User: Which surface of the target does the binder cover? The target is a bacterial YkgJ family cysteine cluster protein: MRRRKDDEPPVPEDCTTCGACCFSTLPEYIRVFGIDHERMDDTAQALTHFVGNRCFMKIEDGHCAALRLDPVEGRFLCSIYAMRPDCCRALDRGSGACRGELHEKRERPLIALERLRRG

The starting binder is an antibody Fv: VH: QVQLQQSGPGLVKPSGTLSLTCAVSGASISGGYRWSWVRQSPGRGLEWIGGIYANGKTFYSPSLKSRVTMSVDQPKNQFSLHLTSVTAADTAVYYCARLQSRSAYWGQGTLVTVSS VL: DIQLTQSPSSLSVSVGDRVTITCRASQAEEDLLAWYQQKPGKAPKLLLYAASKLASGVPSRFSGSGSGTDFTLTISSLQPEDFATYYCQHKDFVTFFGGGTKVEIK

A model of the two together, with the target as the first chain:
């Protein structure tokens, strides 16, 4: 809706300062197809899980298990960036999907960083 | 280069167990690869049977799931197929394969005949 | 379960003809569709992956297209070595093949 566009927060230039699209509590949030899984090394594959014959990235602490949080620098880094699933590769910075994720989830990365800073 | 060499008997009695082994050279069986068995009969064409990862995770064709098991022998760099309760309908050429997105490596094929 | 329906089951064609083979999937997952060529007595050979991308060493006269549930393999000008059976494949953790299309000399 038009009001949503006017209320949306600005998309950061550097996605490592945002992290919003990697946040979810849903265990089936990021689909990993067989072609994606094939590209992954053993460490990356260990960050996936199966529900029947379908594969997904593991979700831990409200975000993708591959997401590393740096509370000192305030950064969010995908530990498997070069091997990430195609659905993650297709998500362009500034796209409608990107802005939608940021709008819905903008506080989750900040809360997660703050929790790590407190210990 | 990756090579797959099949072994196992070509004749199996009805109600028996079909057992085939695929030896892998030119690559380690360990890692993220899925190792497959595929069969082909004159009336049905190509049929994927199942796949296995070196860690033991398996995926089987829904139509064969109740009768099929696969295993990996990492020290021997081999994987195997067992299909139980065979009938004449299981007569086919059986292939082992490593089926990747951009490439496919196939064994030489083994004709297995189910006959009394 | 994914069902793949190939058509036609066979073609009778001449060298130089444009050949089109179709594959219809029961579910729409085009990133997972591959095409194989098989000659008698040989293992299948991968031609195309991800519906339209050529495998290594495959001549450019082979092309693939499609989205949703309908996919095609096209040979722009058939060569003598292209007489073979062609299979589509849906490849994920569980894999399914189409019934095949035999391309033979007219």
């Amino acid at each position: 809706m038009r009001r949503r566009k006017d209320d949306e927060p600005p998309v950061p230039e550097d996605c490592t300062t945002c992290g919003a699209c990697c946040f979810s509590t849903l265990p089936e949030y990021i689909r990993v197809f067989g072609i994606d899984h094939e590209r992954m090394d053993d460490t990356a594959q260990a960050l996936t899980h199966f529900v029947g014959n379908r594969c997904f990235m593991k979700i831990e602490d409200g975000h993708c298990a591959a997401l590393r949080l740096d509370p000192v620098e305030g950064r969010f880094l995908c530990s498997i960036y070069a091997m990430r699933p195609d659905c993650c590769r297709a998500l362009d910075r500034g796209s409608g999907a990107c802005r939608g994720e940021l709008h819905e989830k903008r506080e989750r990365p900040l809360i997660a960083l703050e929790r790590l800073r407190r210990g | 280069q990756v090579q797959l060499q099949q072994s196992g008997p070509g004749l199996v009695k009805p109600s028996g167990t079909l057992s085939l082994t695929c030896a892998v050279s030119g690559a380690s069986i360990s890692g993220g690869y899925r190792w497959s068995w595929v069969r082909q009969s004159p009336g049905r064409g190509l049929e994927w049977i199942g796949g296995i990862y070196a860690n033991g995770k398996t995926f089987y064709s829904p139509s064969l799931k109740s009768r099929v098991t696969m295993s990996v022998d990492q020290p021997k760099n081999q994987f195997s197929l067992h299909l139980t309760s065979v009938t004449a309908a299981d007569t086919a050429v059986y292939y082992c394969a490593r089926l990747q997105s951009r490439s496919a490596y196939w064994g030489q094929g083994t004709l297995v005949t189910v006959s009394s | 379960d994914i069902q793949l329906t190939q058509s036609p089951s066979s073609l009778s064609v001449s060298v130089g003809d444009r050949v089109t083979i179709t594959c219809r999937a029961s579910q729409a997952e085009e990133d997972l569709l591959a095409w194989y060529q098989q000659k008698p007595g040989k293992a299948p050979k991968l031609l195309l992956y991800a519906a339209s991308k050529l495998a290594s060493g495959v001549p450019s006269r082979f092309s693939g297209s499609g989205s949703g549930t309908d996919f095609t393999l096209t040979i722009s000008s058939l060569q003598p070595e292209d007489f073979a059976t062609y299979y589509c494949q849906h490849k994920d953790f569980v894999t399914f093949f189409g019934g095949g299309t035999k391309v033979e000399i007219k």

Expert: It covers target loop residues R31, F33 and N53, a helical stretch including G34, I35, H37 and E38, and strand residues F50 and C55. Numbering runs sequentially along each chain. All structures and binding effects here are computed, not measured.

User: Are light-chain D31N, L32T and L33F tolerated together without loss of affinity?

Expert: Yes, predicted affinity even improves, making this mutant the baseline. Light-chain N31 grazes target I35 as the aspartate did, T32 gives up leucine's packing on target F33, and position 33 makes no lasting contact either way. These contacts don't explain the gain, and no single edit can take credit.

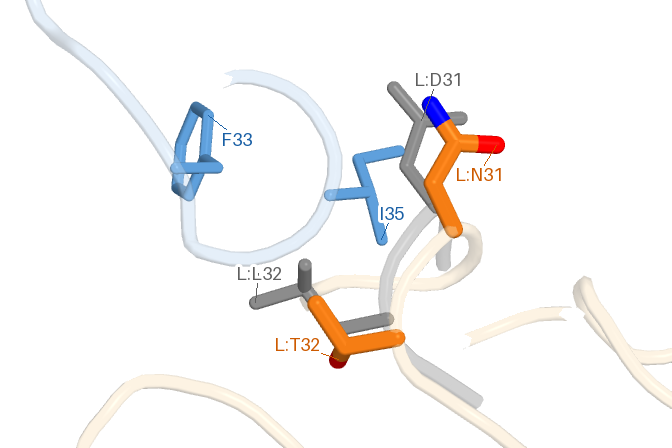
Light-chain L32T and D31N near target F33 and I35, with old side chains gray, new ones orange and target residues blue. These views use one predicted model apiece and draw its polar contacts as dashes; the text goes by what most predictions agree on, which may be fewer bonds.

User: What would you expect heavy-chain Y33F to do to binding?

Expert: Probably nothing, so the baseline stays. Neither ring at this CDR-H1 position keeps contact with the target, which may make the hydroxyl dispensable.

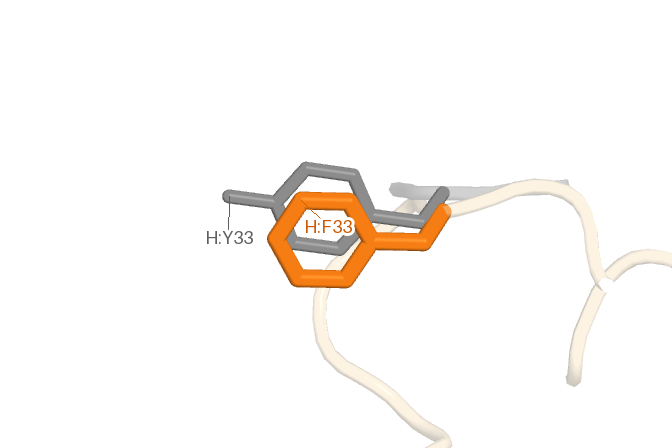
Heavy-chain Y33F, with no target residue close enough to draw.

User: Could heavy-chain F59Y with light-chain F93V give a tighter hold?

Expert: No, a far looser hold is predicted. In the baseline, heavy-chain F59 rests against target F50 and N53, while light-chain F93 in CDR-L3 nestles among target F33, G34, H37, F50 and C55. The mutant cannot be placed reliably. Losing that broadly packed ring is a plausible cause, though this pair cannot separate the edits.

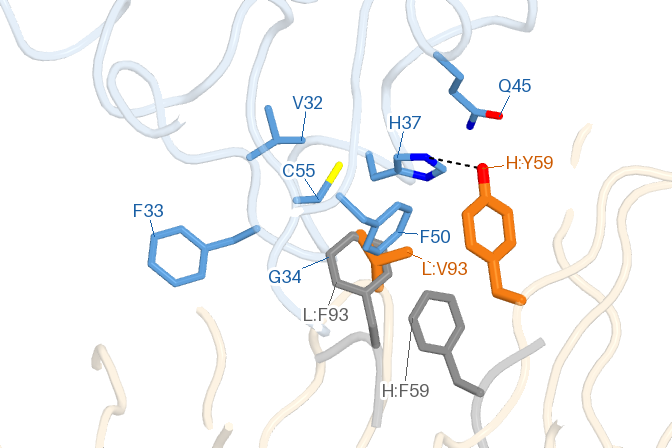
Light-chain F93V and heavy-chain F59Y, with target residues including F33, H37 and F50.

User: I need a binder at least as good as the baseline. Do light-chain E29D, N31D and K91N together clear that bar?

Expert: Yes, the prediction roughly matches it, though the baseline stays. Light-chain E29 forms a salt bridge with target R31 and leans on target F33; the shorter aspartate loses the bridge and only brushes the ring. Light-chain position 31 still grazes target I35, and 91 has no stable contact either way. That bridge seems expendable in this combination.

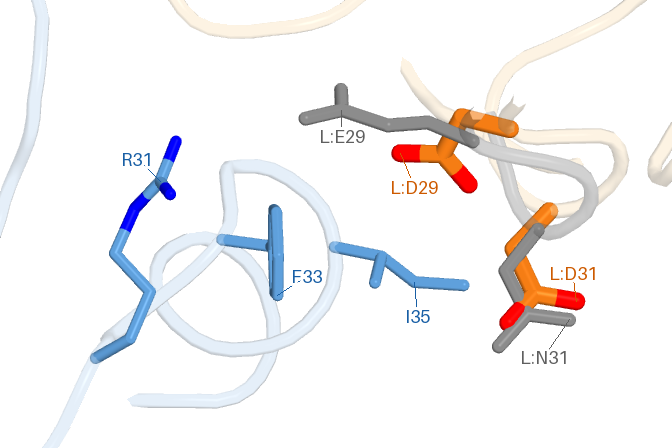
Light-chain E29D and N31D beside target R31, F33 and I35.

User: How does light-chain F93N look for binding?

Expert: Poor; predicted binding deteriorates sharply, and no convincing complex emerges. This edit isolates the ring. A small polar amide presumably cannot replace its broad packing against target F33, H37 and F50.

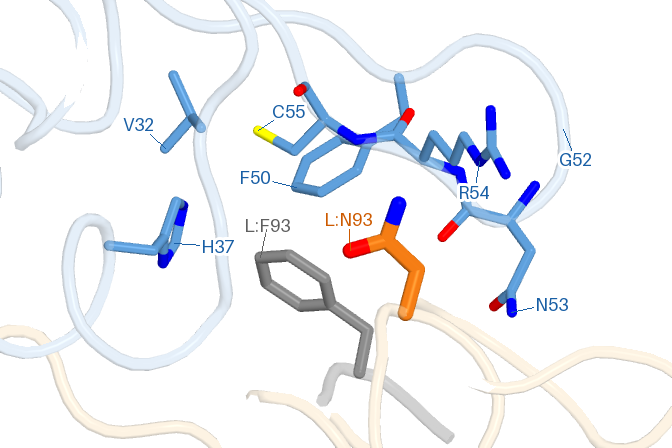
Light-chain F93N, with target residues including H37, F50 and C55.

User: What happens to binding with light-chain N31E, T32L and K91N?

Expert: It likely stays put, as does the baseline. Light-chain L32 regains its packing on target F33, E31 just reaches target I35, and N91 makes no lasting contact. Restoring the leucine brings no net benefit alongside these edits.

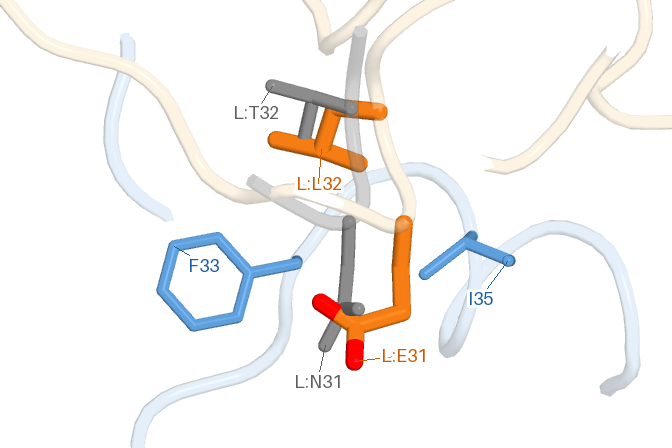
Light-chain N31E and T32L near target F33 and I35.

User: Is light-chain D92Y tolerated without loss of affinity?

Expert: No, predicted affinity falls steeply. This CDR-L3 aspartate makes a salt bridge with target R31 and a hydrogen bond to the backbone of target G34. With tyrosine, the binding arrangement becomes uncertain, probably because a bulky neutral side chain cannot do the compact carboxylate's two jobs.

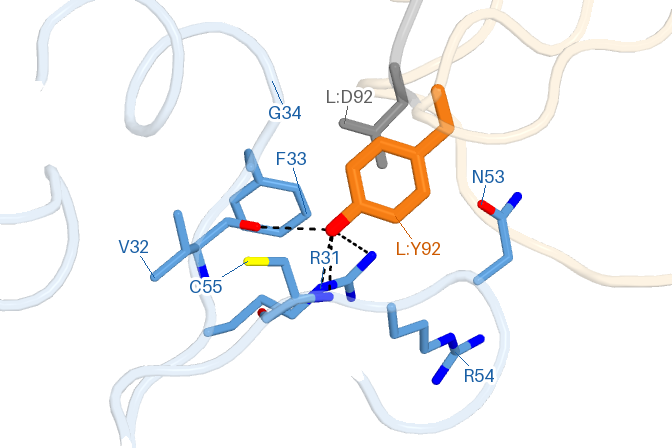
Light-chain D92Y, with target residues including R31, F33 and G34.

User: What would you expect from heavy-chain R34L?

Expert: It probably strengthens binding, and this mutant becomes the baseline. Neither side chain at this CDR-H1 position has a lasting target contact, but light-chain K91 gains a salt bridge with target E38. The effect looks indirect: removing arginine's positive charge may help the lysine settle beside that glutamate.

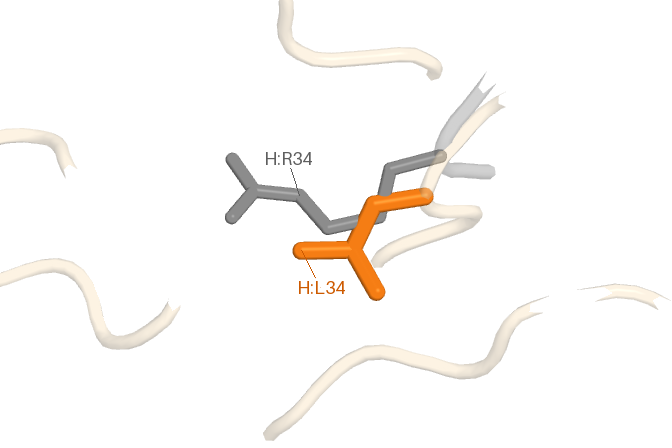
Heavy-chain R34L, with no target residue within drawing range.

User: Could light-chain F93S tighten the hold?

Expert: No, the modelled hold is looser, so the baseline stays. Serine still meets target F50 but loses target F33, G34, H37 and C55. Light-chain D1 picks up a hydrogen bond to target N53, apparently too little to offset the missing ring.

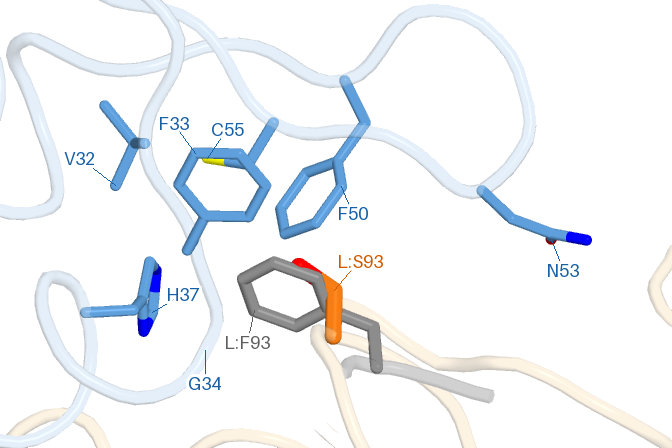
Light-chain F93S, with target residues including F33, H37 and F50.

User: Does heavy-chain S101G with light-chain F93R at least match the baseline?

Expert: No, it is predicted to fall far short, with no dependable placement on the target. Heavy-chain S101 in CDR-H3 sits against target I35 and hydrogen-bonds to target E38 through both backbone and side chain. Glycine removes the hydroxyl, while arginine puts a charge in the aromatic ring's place. Either could hurt, and their shares are unknown.

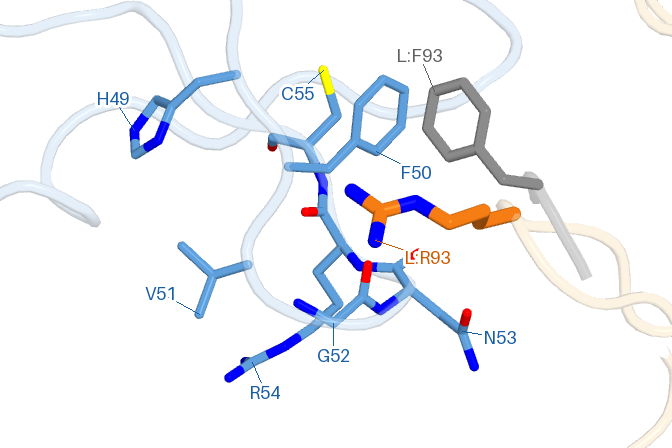
Light-chain F93R, overlaid on the baseline's pose, with target residues including F50, N53 and C55.

User: How do heavy-chain R102T and light-chain K91H look together?

Expert: Promising: predicted binding improves, and both edits enter the baseline. In CDR-H3, R102 only skims target I35 and E38, whereas threonine packs against I35. Light-chain H91 replaces lysine's salt bridge to target E38 with a hydrogen bond. A short branched side chain may suit the isoleucine better, but neither edit is tested alone.

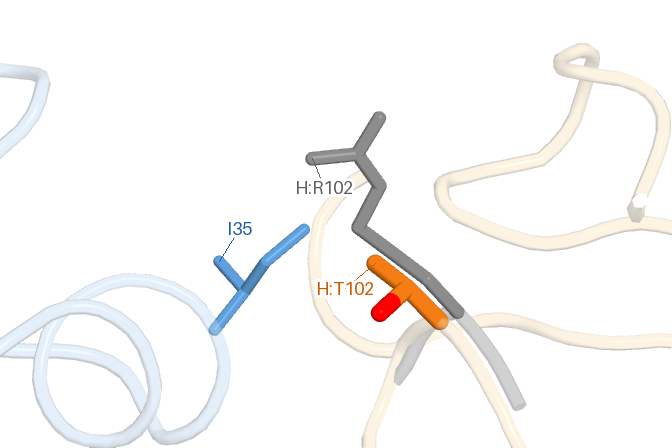
Heavy-chain R102T beside target I35.

User: What happens to binding with light-chain V94I?

Expert: It likely stays the same, so valine remains. Both residues lie against target N53, and the extra carbon finds no new partner.

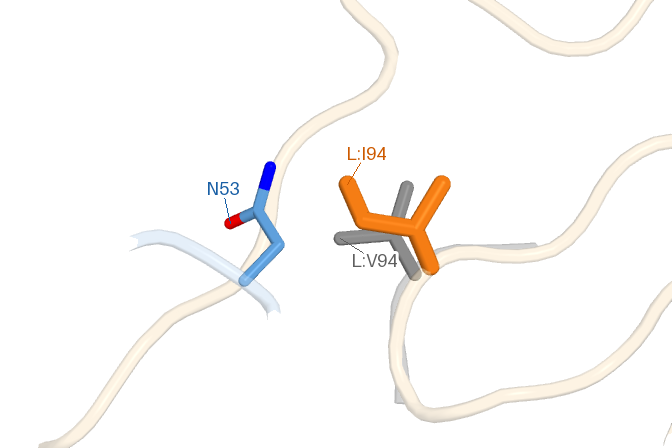
Light-chain V94I beside target N53.

User: Are heavy-chain L99Q and light-chain F93L tolerated together?

Expert: No, much of the predicted affinity is lost, and the complex is no longer modelled with confidence. Heavy-chain L99 has only glancing contact with target E38, so suspicion falls on light-chain position 93, where leucine is hydrophobic but lacks a flat ring. The glutamine could also contribute.

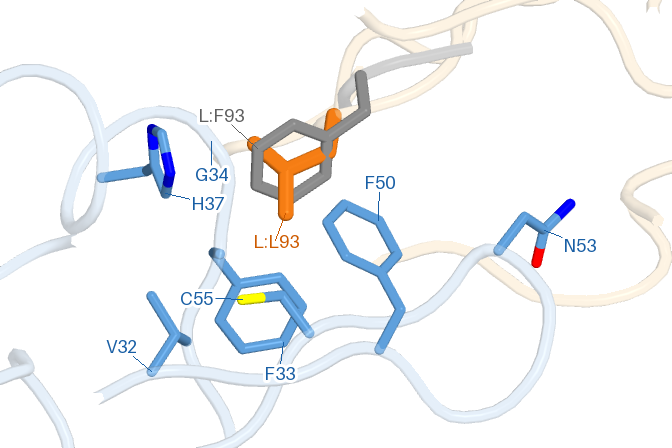
Light-chain F93L, with target residues including F33, H37 and F50.

User: What would you expect light-chain D92L to do?

Expert: Probably weaken binding severely. In the baseline, aspartate pairs with target R31, hydrogen-bonds to the target G34 backbone and rests on target F33. Leucine's side chain can make neither polar interaction, and no trustworthy arrangement results. As with tyrosine, the missing carboxylate is the likely cause.

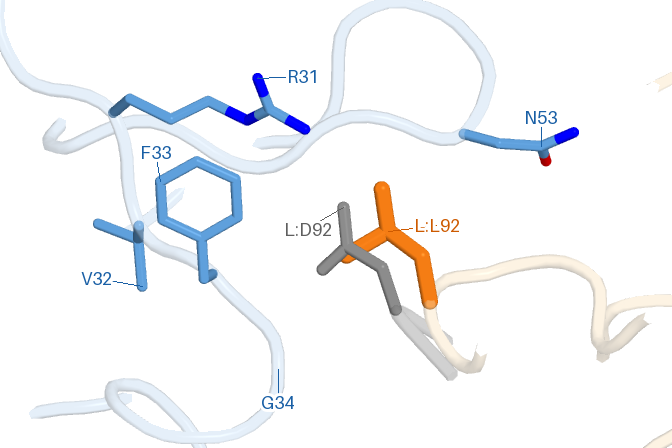
Light-chain D92L, overlaid on the baseline's pose, with target residues including R31, F33 and G34.

User: Which design comes out best?

Expert: The one carrying heavy-chain R34L and R102T with light-chain D31N, L32T, L33F and K91H: VH: QVQLQQSGPGLVKPSGTLSLTCAVSGASISGGYLWSWVRQSPGRGLEWIGGIYANGKTFYSPSLKSRVTMSVDQPKNQFSLHLTSVTAADTAVYYCARLQSTSAYWGQGTLVTVSS VL: DIQLTQSPSSLSVSVGDRVTITCRASQAEENTFAWYQQKPGKAPKLLLYAASKLASGVPSRFSGSGSGTDFTLTISSLQPEDFATYYCQHHDFVTFFGGGTKVEIK

Its predicted binding is far better than the starting design's, and the modelled interface is moderately confident.

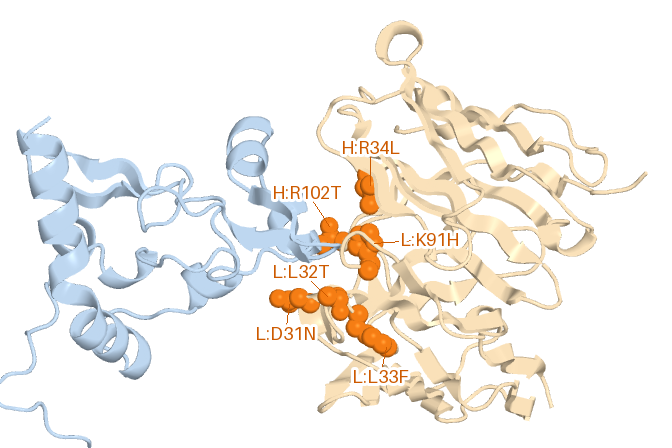
The final complex, target pale blue and binder pale orange, with changed side chains as orange spheres.

User: What does this target want from a binder?

Expert: The predictions favor an aromatic ring at light-chain 93, filling the patch around target F33, H37 and F50, and a compact acid at light-chain 92 for target R31 and the G34 backbone. Every mutant replacing either fares worse.

Around target I35 and E38, the best design uses short or hydrogen-bonding side chains: heavy-chain S101 and T102, and light-chain H91, though none is assessed alone. Heavy-chain Y53 meets target H37, and heavy-chain K57 and F59 cover target F50. Leucine is favored over arginine at heavy-chain 34, apparently indirectly, while heavy-chain 33 and light-chain 94 accept conservative swaps. Above all, the predictions favor avoiding small, aliphatic or charged replacements for light-chain F93, and bulky neutral ones for light-chain D92.